Interviewer: The target is a glycosyl hydrolase family 98 putative carbohydrate-binding module domain-containing protein from an unclassified Pseudomonas.

Target sequence: MNTKLIDETTFDEEEWNGWYADSAYPMEIVKQGSRYYAQPGPTSPSAIAVLTKHFSLKHGEEHLFQLRYKATVDAWYTLYFDQRTLTSVELKKTSEATISVPFKLVESEGGPGSLRIQIQPPPDSRNDAVAIDTLYLAAVSR

Starting minibinder: SKLLDEFLSDPNQRKFFNFLIKLYKKYPPETFKEYAFQVLVMMFFFSKEKAEELVELIYEKIKSLQ

In silico complex, binder last:
Amino acid sequence: MNTKLIDETTFDEEEWNGWYADSAYPMEIVKQGSRYYAQPGPTSPSAIAVLTKHFSLKHGEEHLFQLRYKATVDAWYTLYFDQRTLTSVELKKTSEATISVPFKLVESEGGPGSLRIQIQPPPDSRNDAVAIDTLYLAAVSR
Amino acid sequence: SKLLDEFLSDPNQRKFFNFLIKLYKKYPPETFKEYAFQVLVMMFFFSKEKAEELVELIYEKIKSLQ
Repeated sequence: MNTKLIDETTFDEEEWNGWYADSAYPMEIVKQGSRYYAQPGPTSPSAIAVLTKHFSLKHGEEHLFQLRYKATVDAWYTLYFDQRTLTSVELKKTSEATISVPFKLVESEGGPGSLRIQIQPPPDSRNDAVAIDTLYLAAVSR
Repeated sequence: SKLLDEFLSDPNQRKFFNFLIKLYKKYPPETFKEYAFQVLVMMFFFSKEKAEELVELIYEKIKSLQ
């Protein structure tokens, strides 16, 4: 099994690396200790995290997307390629975890498109209830 | 109901239903319903009209399971 890195975003030095927020739900990068986290901003109307990045990916090739995070609540996580849901699962409360999503694109999805993550914690959650440490995308071959 | 049965036949939507069961007792009904509505529209791409109907069906189903 071989992995080829396509993208890795650690938010170090407050760098977004091409990820951008929905303007309705502003995001910020904060430093806690030696790590940087992306999380909903203090002016956001809710603790919903939405980030999008554009990629040009090959159909038929297996890909792996990883989200490394911490959470003080259980929350709902969805990963999209364009309009298609790649996963929709619970993120459990944790001091640190990585959730991995393998996926392949169908023929019509090859080429330019976008990955979007959306994390929706329960009502009344603090803006730092779920904080993202790393977003990672790779191609996988066997 | 037919709409609720169709909703629960999808694996991702069923997982979300199970997550909502965990939230049901933690929030007043209005707050719970608004949250479910927002996720149905924003994350599952239901029309607002269908999401409004689904939220009521989901709420009553979860209530009946208590």

Designer: All structures and effects discussed here are computed, with none measured by experiment.

Interviewer: What does F16L+Q38N+F45W do to the binder?

Designer: It is predicted to be neutral. Leu16 takes over Phe16's contact with the target's Trp76, and position 38 still only grazes the target's Gln120. Trp45 keeps the contact with the target's Tyr80 and reaches Gln83, for no net gain. The starting design remains the template.

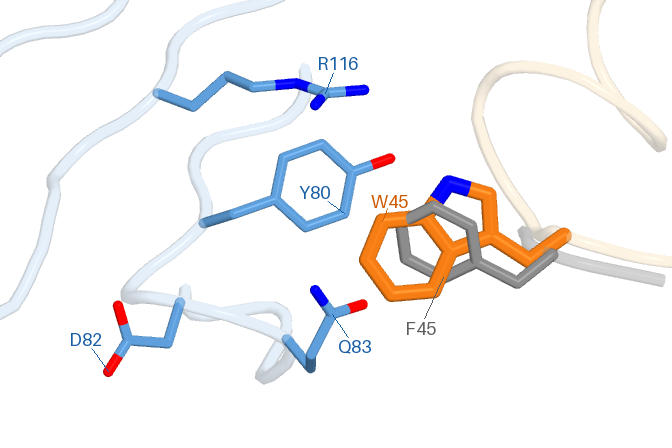
F45W near the target's Tyr80, Asp82, Gln83 and Arg116, with the old side chain gray, the new one orange and target residues blue. Throughout, dashed lines are the polar contacts of just the one model drawn; the text counts only contacts that most of the models share.

Interviewer: And K22L+Y27H+F44Y?

Designer: That mutant is predicted to be deleterious, with no reliable placement on the target. Leucine cannot form Lys22's salt bridges to the target's Asp74 and Glu90, and histidine offers less surface than Tyr27 lays against its Pro122 and Pro123. Either could matter, as could the hydroxyl added at 44.

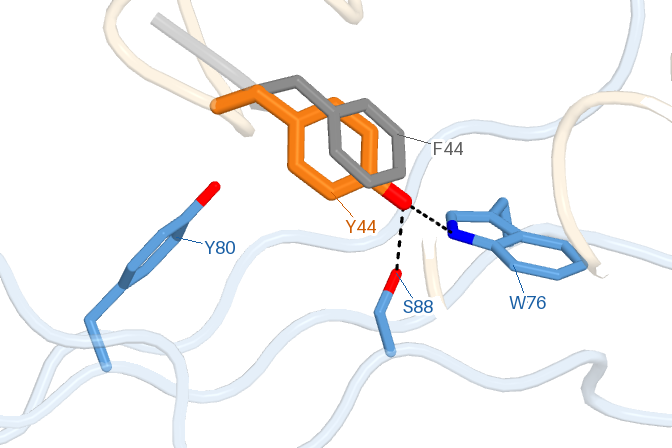
F44Y with the target's Trp76, Tyr80 and Ser88.

Interviewer: What about F44N alone?

Designer: The prediction is beneficial. Phe44 only brushes the target's Trp76 and Ser88, whereas Asn44 hydrogen-bonds to the backbone of its Gln83. The binder's Val39 and Met42 also gain contacts, while Asn12 and Lys15 lose theirs. A polar bond may be worth more than a loosely seated ring. This becomes the template.

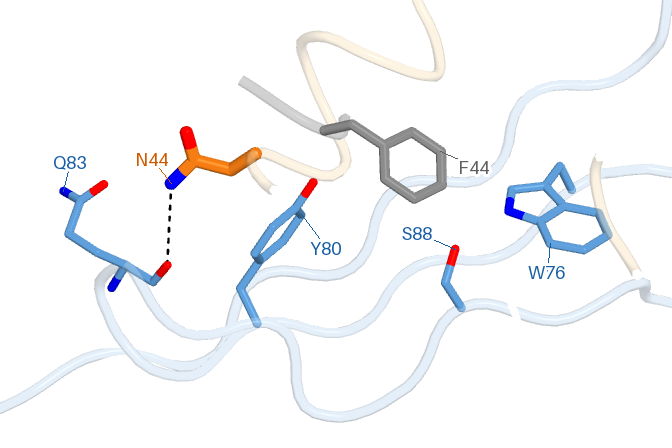
F44N with the target's Trp76, Tyr80, Gln83 and Ser88.

Interviewer: How does F16R+Y35H+Q38P compare with that?

Designer: It is predicted to be deleterious, and the binder sits differently. Arg16 and Pro38 find hydrogen bonds to the target's Ser88, but His35, while still bonding to the target's Gln120, loses Tyr35's contact with the Pro121 to Pro123 stretch. Proline may also strain the binder's third helix.

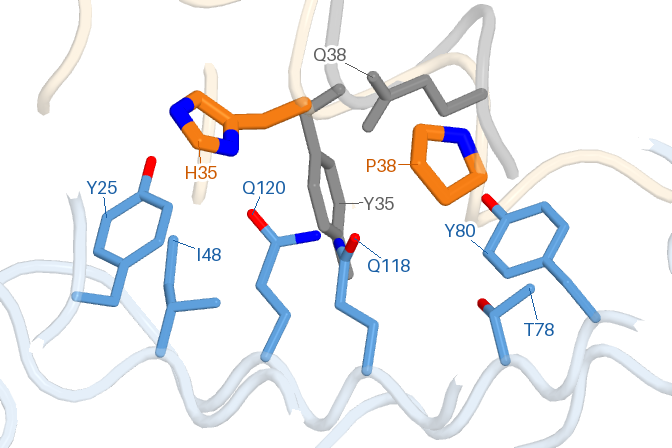
Y35H and Q38P, with the old binder overlaid on the new pose, near the target's Thr78, Tyr80, Gln118 and Gln120.

Interviewer: What happens with Y27E?

Designer: A strongly deleterious effect is predicted, and no dependable pose emerges. Tyr27, in a binder loop, rests against the target's Pro122 and Pro123 and hydrogen-bonds to the latter's backbone. Aromatic rings stack well on prolines, and a charged glutamate is probably a poor replacement.

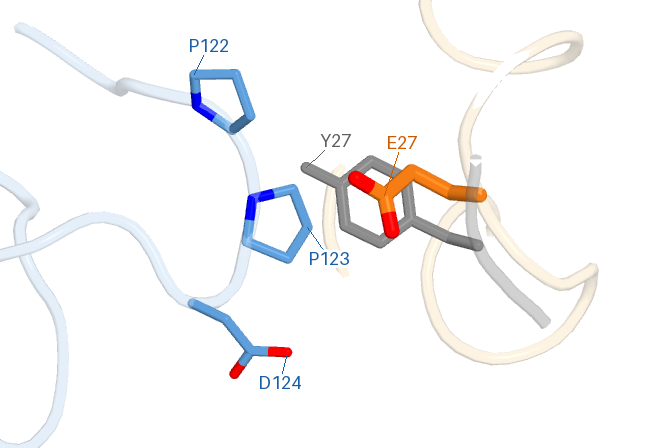
Y27E beside the target's Pro122, Pro123 and Asp124.

Interviewer: And Y35I?

Designer: This is predicted to be strongly deleterious too, leaving the binder's position uncertain. Tyr35 lies along the target's Gln120 to Pro123 and bonds to the Gln120 backbone. Isoleucine has neither ring nor hydroxyl, so hydrophobicity alone seems insufficient.

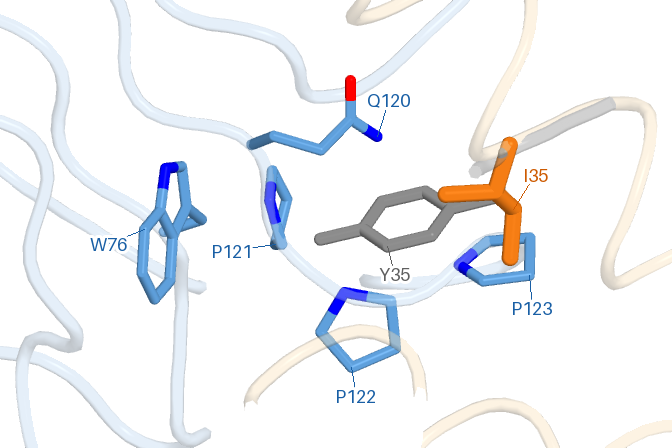
Y35I with the target's Trp76 and Gln120 through Pro123.

Interviewer: What about F16I+F19L+Y35M?

Designer: The mutant is predicted to be strongly deleterious, again without a credible pose. It removes the Tyr35 ring along with Phe16, which touches the target's Trp76, and Phe19, which covers its Asp74, Ala75, Trp76 and Glu90. Aliphatic chains presumably fit these surfaces less well, though the substitutions cannot be separated.

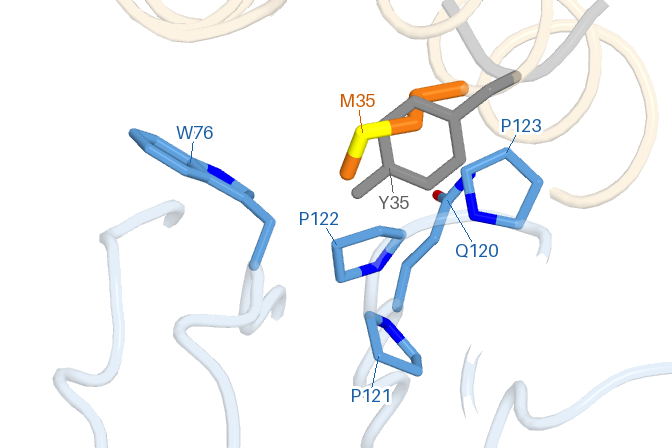
Y35M with the target's Trp76 and Gln120 through Pro123.

Interviewer: How does M43Q fare?

Designer: It comes out neutral in the prediction. In this template, Met43 bonds through its backbone to the target's Tyr80 and Thr85. Gln43 keeps the Thr85 bond, loses the other and bonds to the target's Ser88, apparently an even trade. It is not kept.

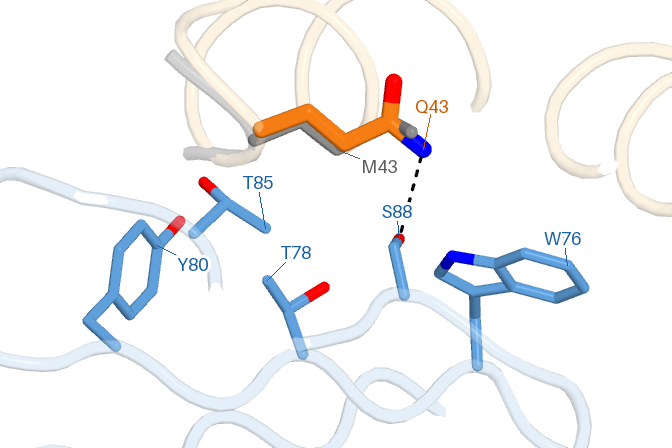
M43Q among the target's Trp76, Thr78, Tyr80, Thr85 and Ser88.

Interviewer: And F16Y?

Designer: It is predicted to be deleterious. Either ring touches the target's Trp76, so that contact doesn't explain it. Indirect changes may: the binder's Val39 leaves Trp76, Met43 loses its Thr85 bond, and Lys22 approaches the target's like-charged Lys92.

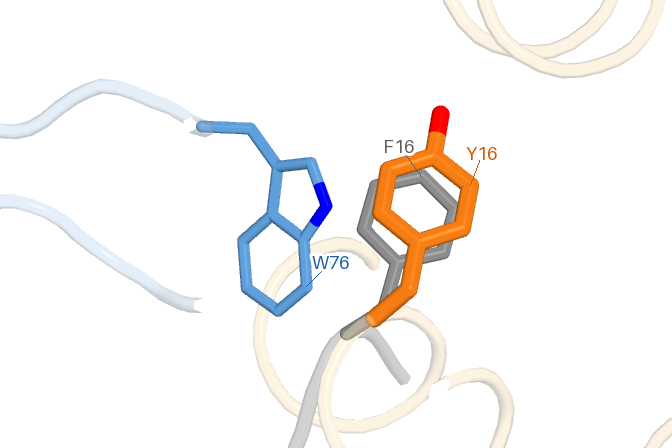
F16Y beside the target's Trp76.

Interviewer: What does F37Y+M43Q+N44F do?

Designer: It is predicted to be strongly beneficial and becomes the template. Gln43 now hydrogen-bonds to the backbone of the target's Trp76 and Thr78 and to the side chains of Thr78 and Gln120. The restored Phe44 leaves the target's Gln83 and leans on Trp76, while position 37 has no stable target contact before or after. An amide can donate and accept hydrogen bonds, which suits these strands. Since M43Q alone is neutral beside Asn44, any benefit from it seems to depend on the accompanying substitutions.

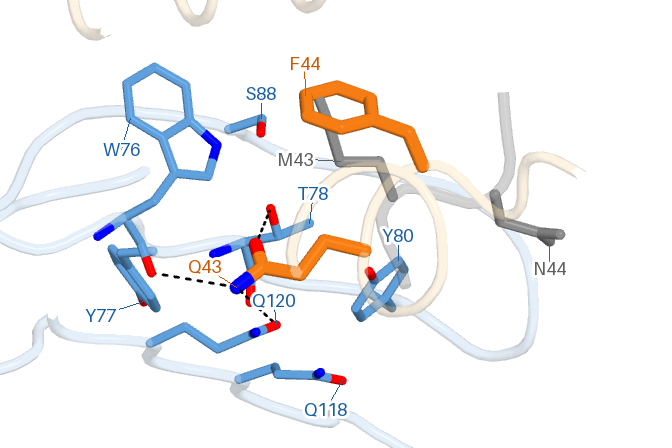
M43Q and N44F with the target's Trp76, Thr78, Tyr80, Gln118 and Gln120.

Interviewer: And L3I+L23M+E53K on that template?

Designer: The predicted effect is strongly beneficial, and all three are carried forward. Leu23 has no lasting target contact in the template, but the longer, flexible Met23 reaches the target's Pro122. Positions 3 and 53, in the first and fourth helices, stay clear of the interface. Met23 is the visible explanation, though the others could act through the fold or overall charge.

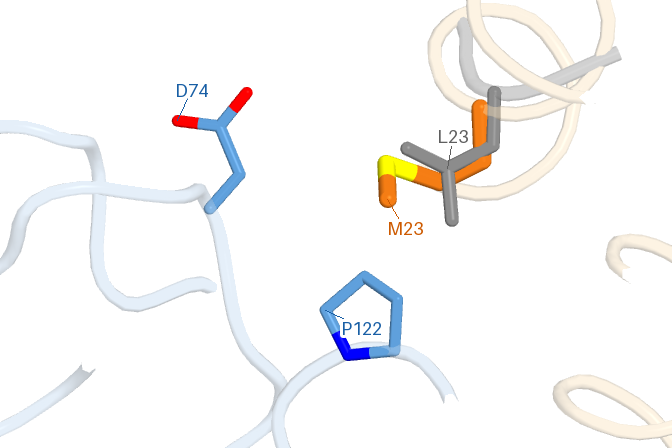
L23M near the target's Asp74 and Pro122.

Interviewer: What about M23L+E34Y+Q43M?

Designer: That combination is predicted to be strongly deleterious. Leu23 scarcely reaches the target's Pro122, and Tyr34 loses Glu34's contact with its Pro123. Met43 fills roughly Gln43's site but cannot make the amide's hydrogen bonds, a plausible cost. The binder's Lys26 also loses a salt bridge to the target's Asp74.

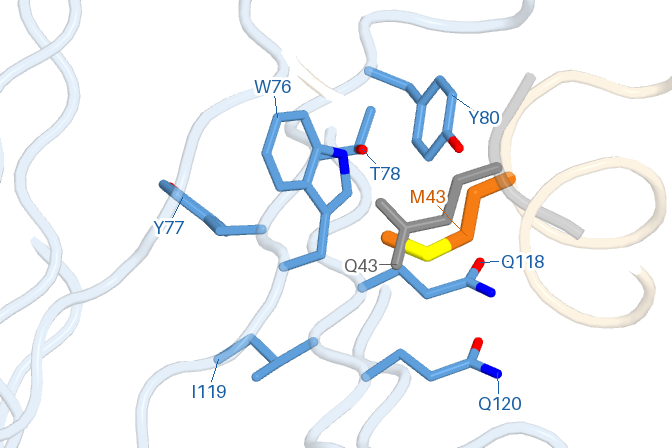
Q43M among the target's Trp76, Thr78, Tyr80, Gln118 and Gln120.

Interviewer: How about M23H+Q38F+F45W?

Designer: A large deleterious effect is predicted. His23 trades the target's Pro122 for a hydrogen bond to Asp74, Phe38 only skims its Gln120, and Trp45 again adds Gln83 to the Tyr80 contact. The binder's Tyr35 also loses a bond to the target's Trp76 backbone. F45W appears earlier in a neutral mutant, so suspicion leans toward the other two.

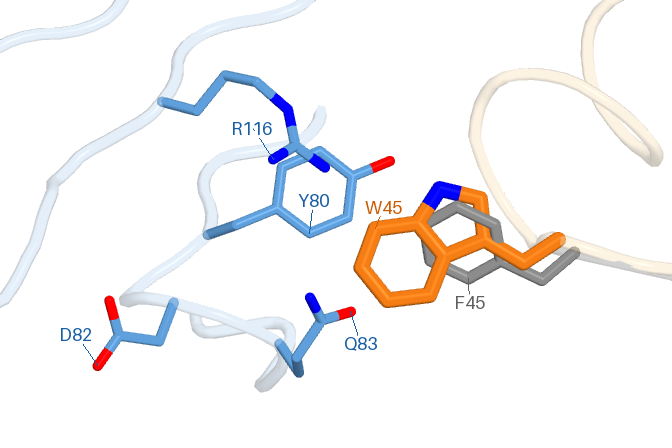
F45W with the target's Tyr80, Asp82, Gln83 and Arg116.

Interviewer: And E34R+Y35L+Q43N?

Designer: It is predicted to be deleterious, despite a new salt bridge from Arg34 to the target's Asp124. Leu35 still touches the target's Pro122 and Pro123 but loses tyrosine's hydrogen bonds. The shorter Asn43 bonds to the target's Thr78, Gln118 and Gln120 but no longer to the Trp76 and Thr78 backbone. Those losses probably outweigh the gain.

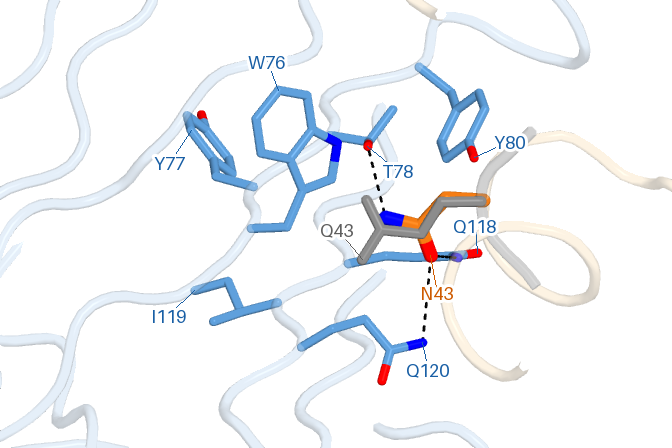
Q43N among the target's Trp76, Thr78, Tyr80, Gln118 and Gln120.

Interviewer: What does F19W do?

Designer: The prediction is strongly deleterious, with no trustworthy pose. Phe19 sits against the target's Asp74, Ala75, Trp76 and Glu90, and the larger indole probably does not fit that space.

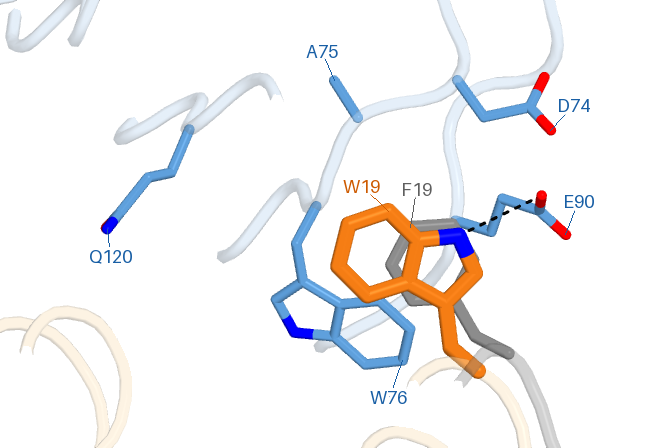
F19W with the target's Asp74, Ala75, Trp76, Glu90 and Gln120.

Interviewer: And F44Q?

Designer: It is predicted to be strongly deleterious. Gln44 gives up the target's Trp76 and merely brushes Arg116, while the binder's Phe19 and Lys26 lose hold of the target's Asp74. Asparagine helps at 44 in the starting design, where the ring is loosely seated. In this template the ring rests on Trp76 and seems to help position the binder.

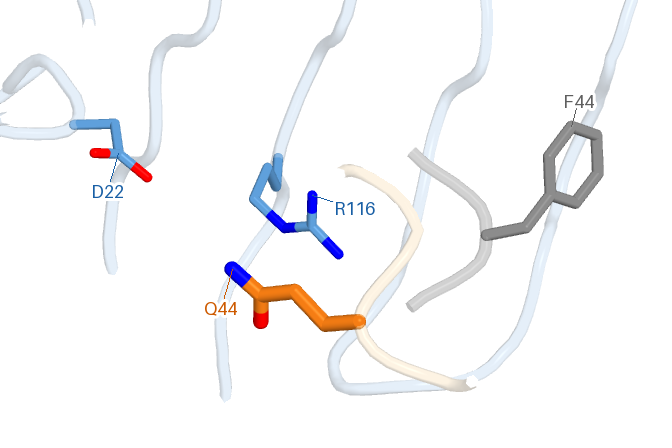
F44Q, with the old binder overlaid on the new pose, near the target's Asp22 and Arg116.

Interviewer: What about E34Y by itself?

Designer: It is predicted to be neutral, and the template is unchanged. Glutamate and tyrosine both touch the target's Pro123. This suggests that the penalty of M23L+E34Y+Q43M comes mainly from position 23, position 43 or both.

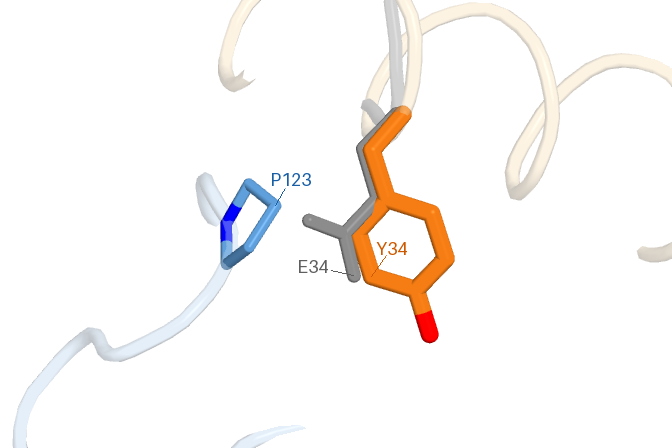
E34Y beside the target's Pro123.

Interviewer: Which design is best overall?

Designer: The one carrying L3I+L23M+F37Y+M43Q+E53K, with position 44 back to its original phenylalanine. It is predicted to be far better than the start, with a confidently modelled interface.

Its sequence is: SKILDEFLSDPNQRKFFNFLIKMYKKYPPETFKEYAYQVLVMQFFFSKEKAEKLVELIYEKIKSLQ

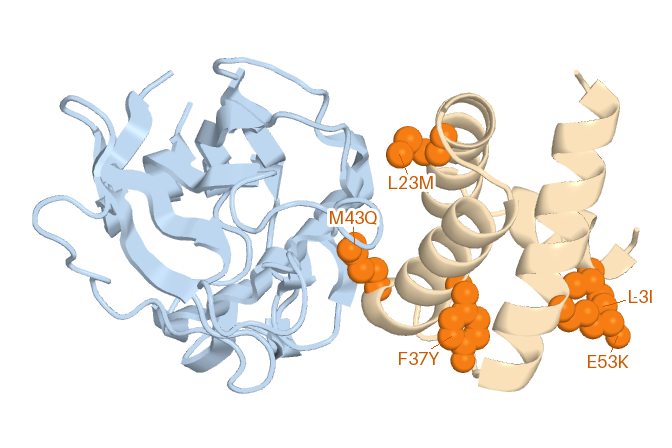
The final complex, with the target pale blue, the binder pale orange and side chains that differ from the start as orange spheres.

Interviewer: What does this target want from a binder?

Designer: The predictions favor aromatic rings of the right size around the target's Trp76 and its Pro121 to Pro123 loop. The binder's Phe16, Phe19 and Phe44 meet Trp76, while Tyr27 and Tyr35 meet the prolines, with Tyr35 also bonding to the target's backbone. They favor glutamine at 43, in the company of Phe44 and Tyr37, for hydrogen bonds around the target's Thr78 and Gln120. Methionine at 23 reaches the target's Pro122, though its benefit is not isolated. The binder's Lys22 and Lys26 complement the acidic Asp74, and Lys22 also Glu90.

The clearest predicted penalties come from tryptophan at 19, glutamate at 27, isoleucine at 35 and glutamine at 44 once Gln43 is in place, with a smaller one from tyrosine at 16. Every mutant lacking Tyr35 fares worse. Positions 34 and 45 look more tolerant, but larger rings there bring no predicted gain.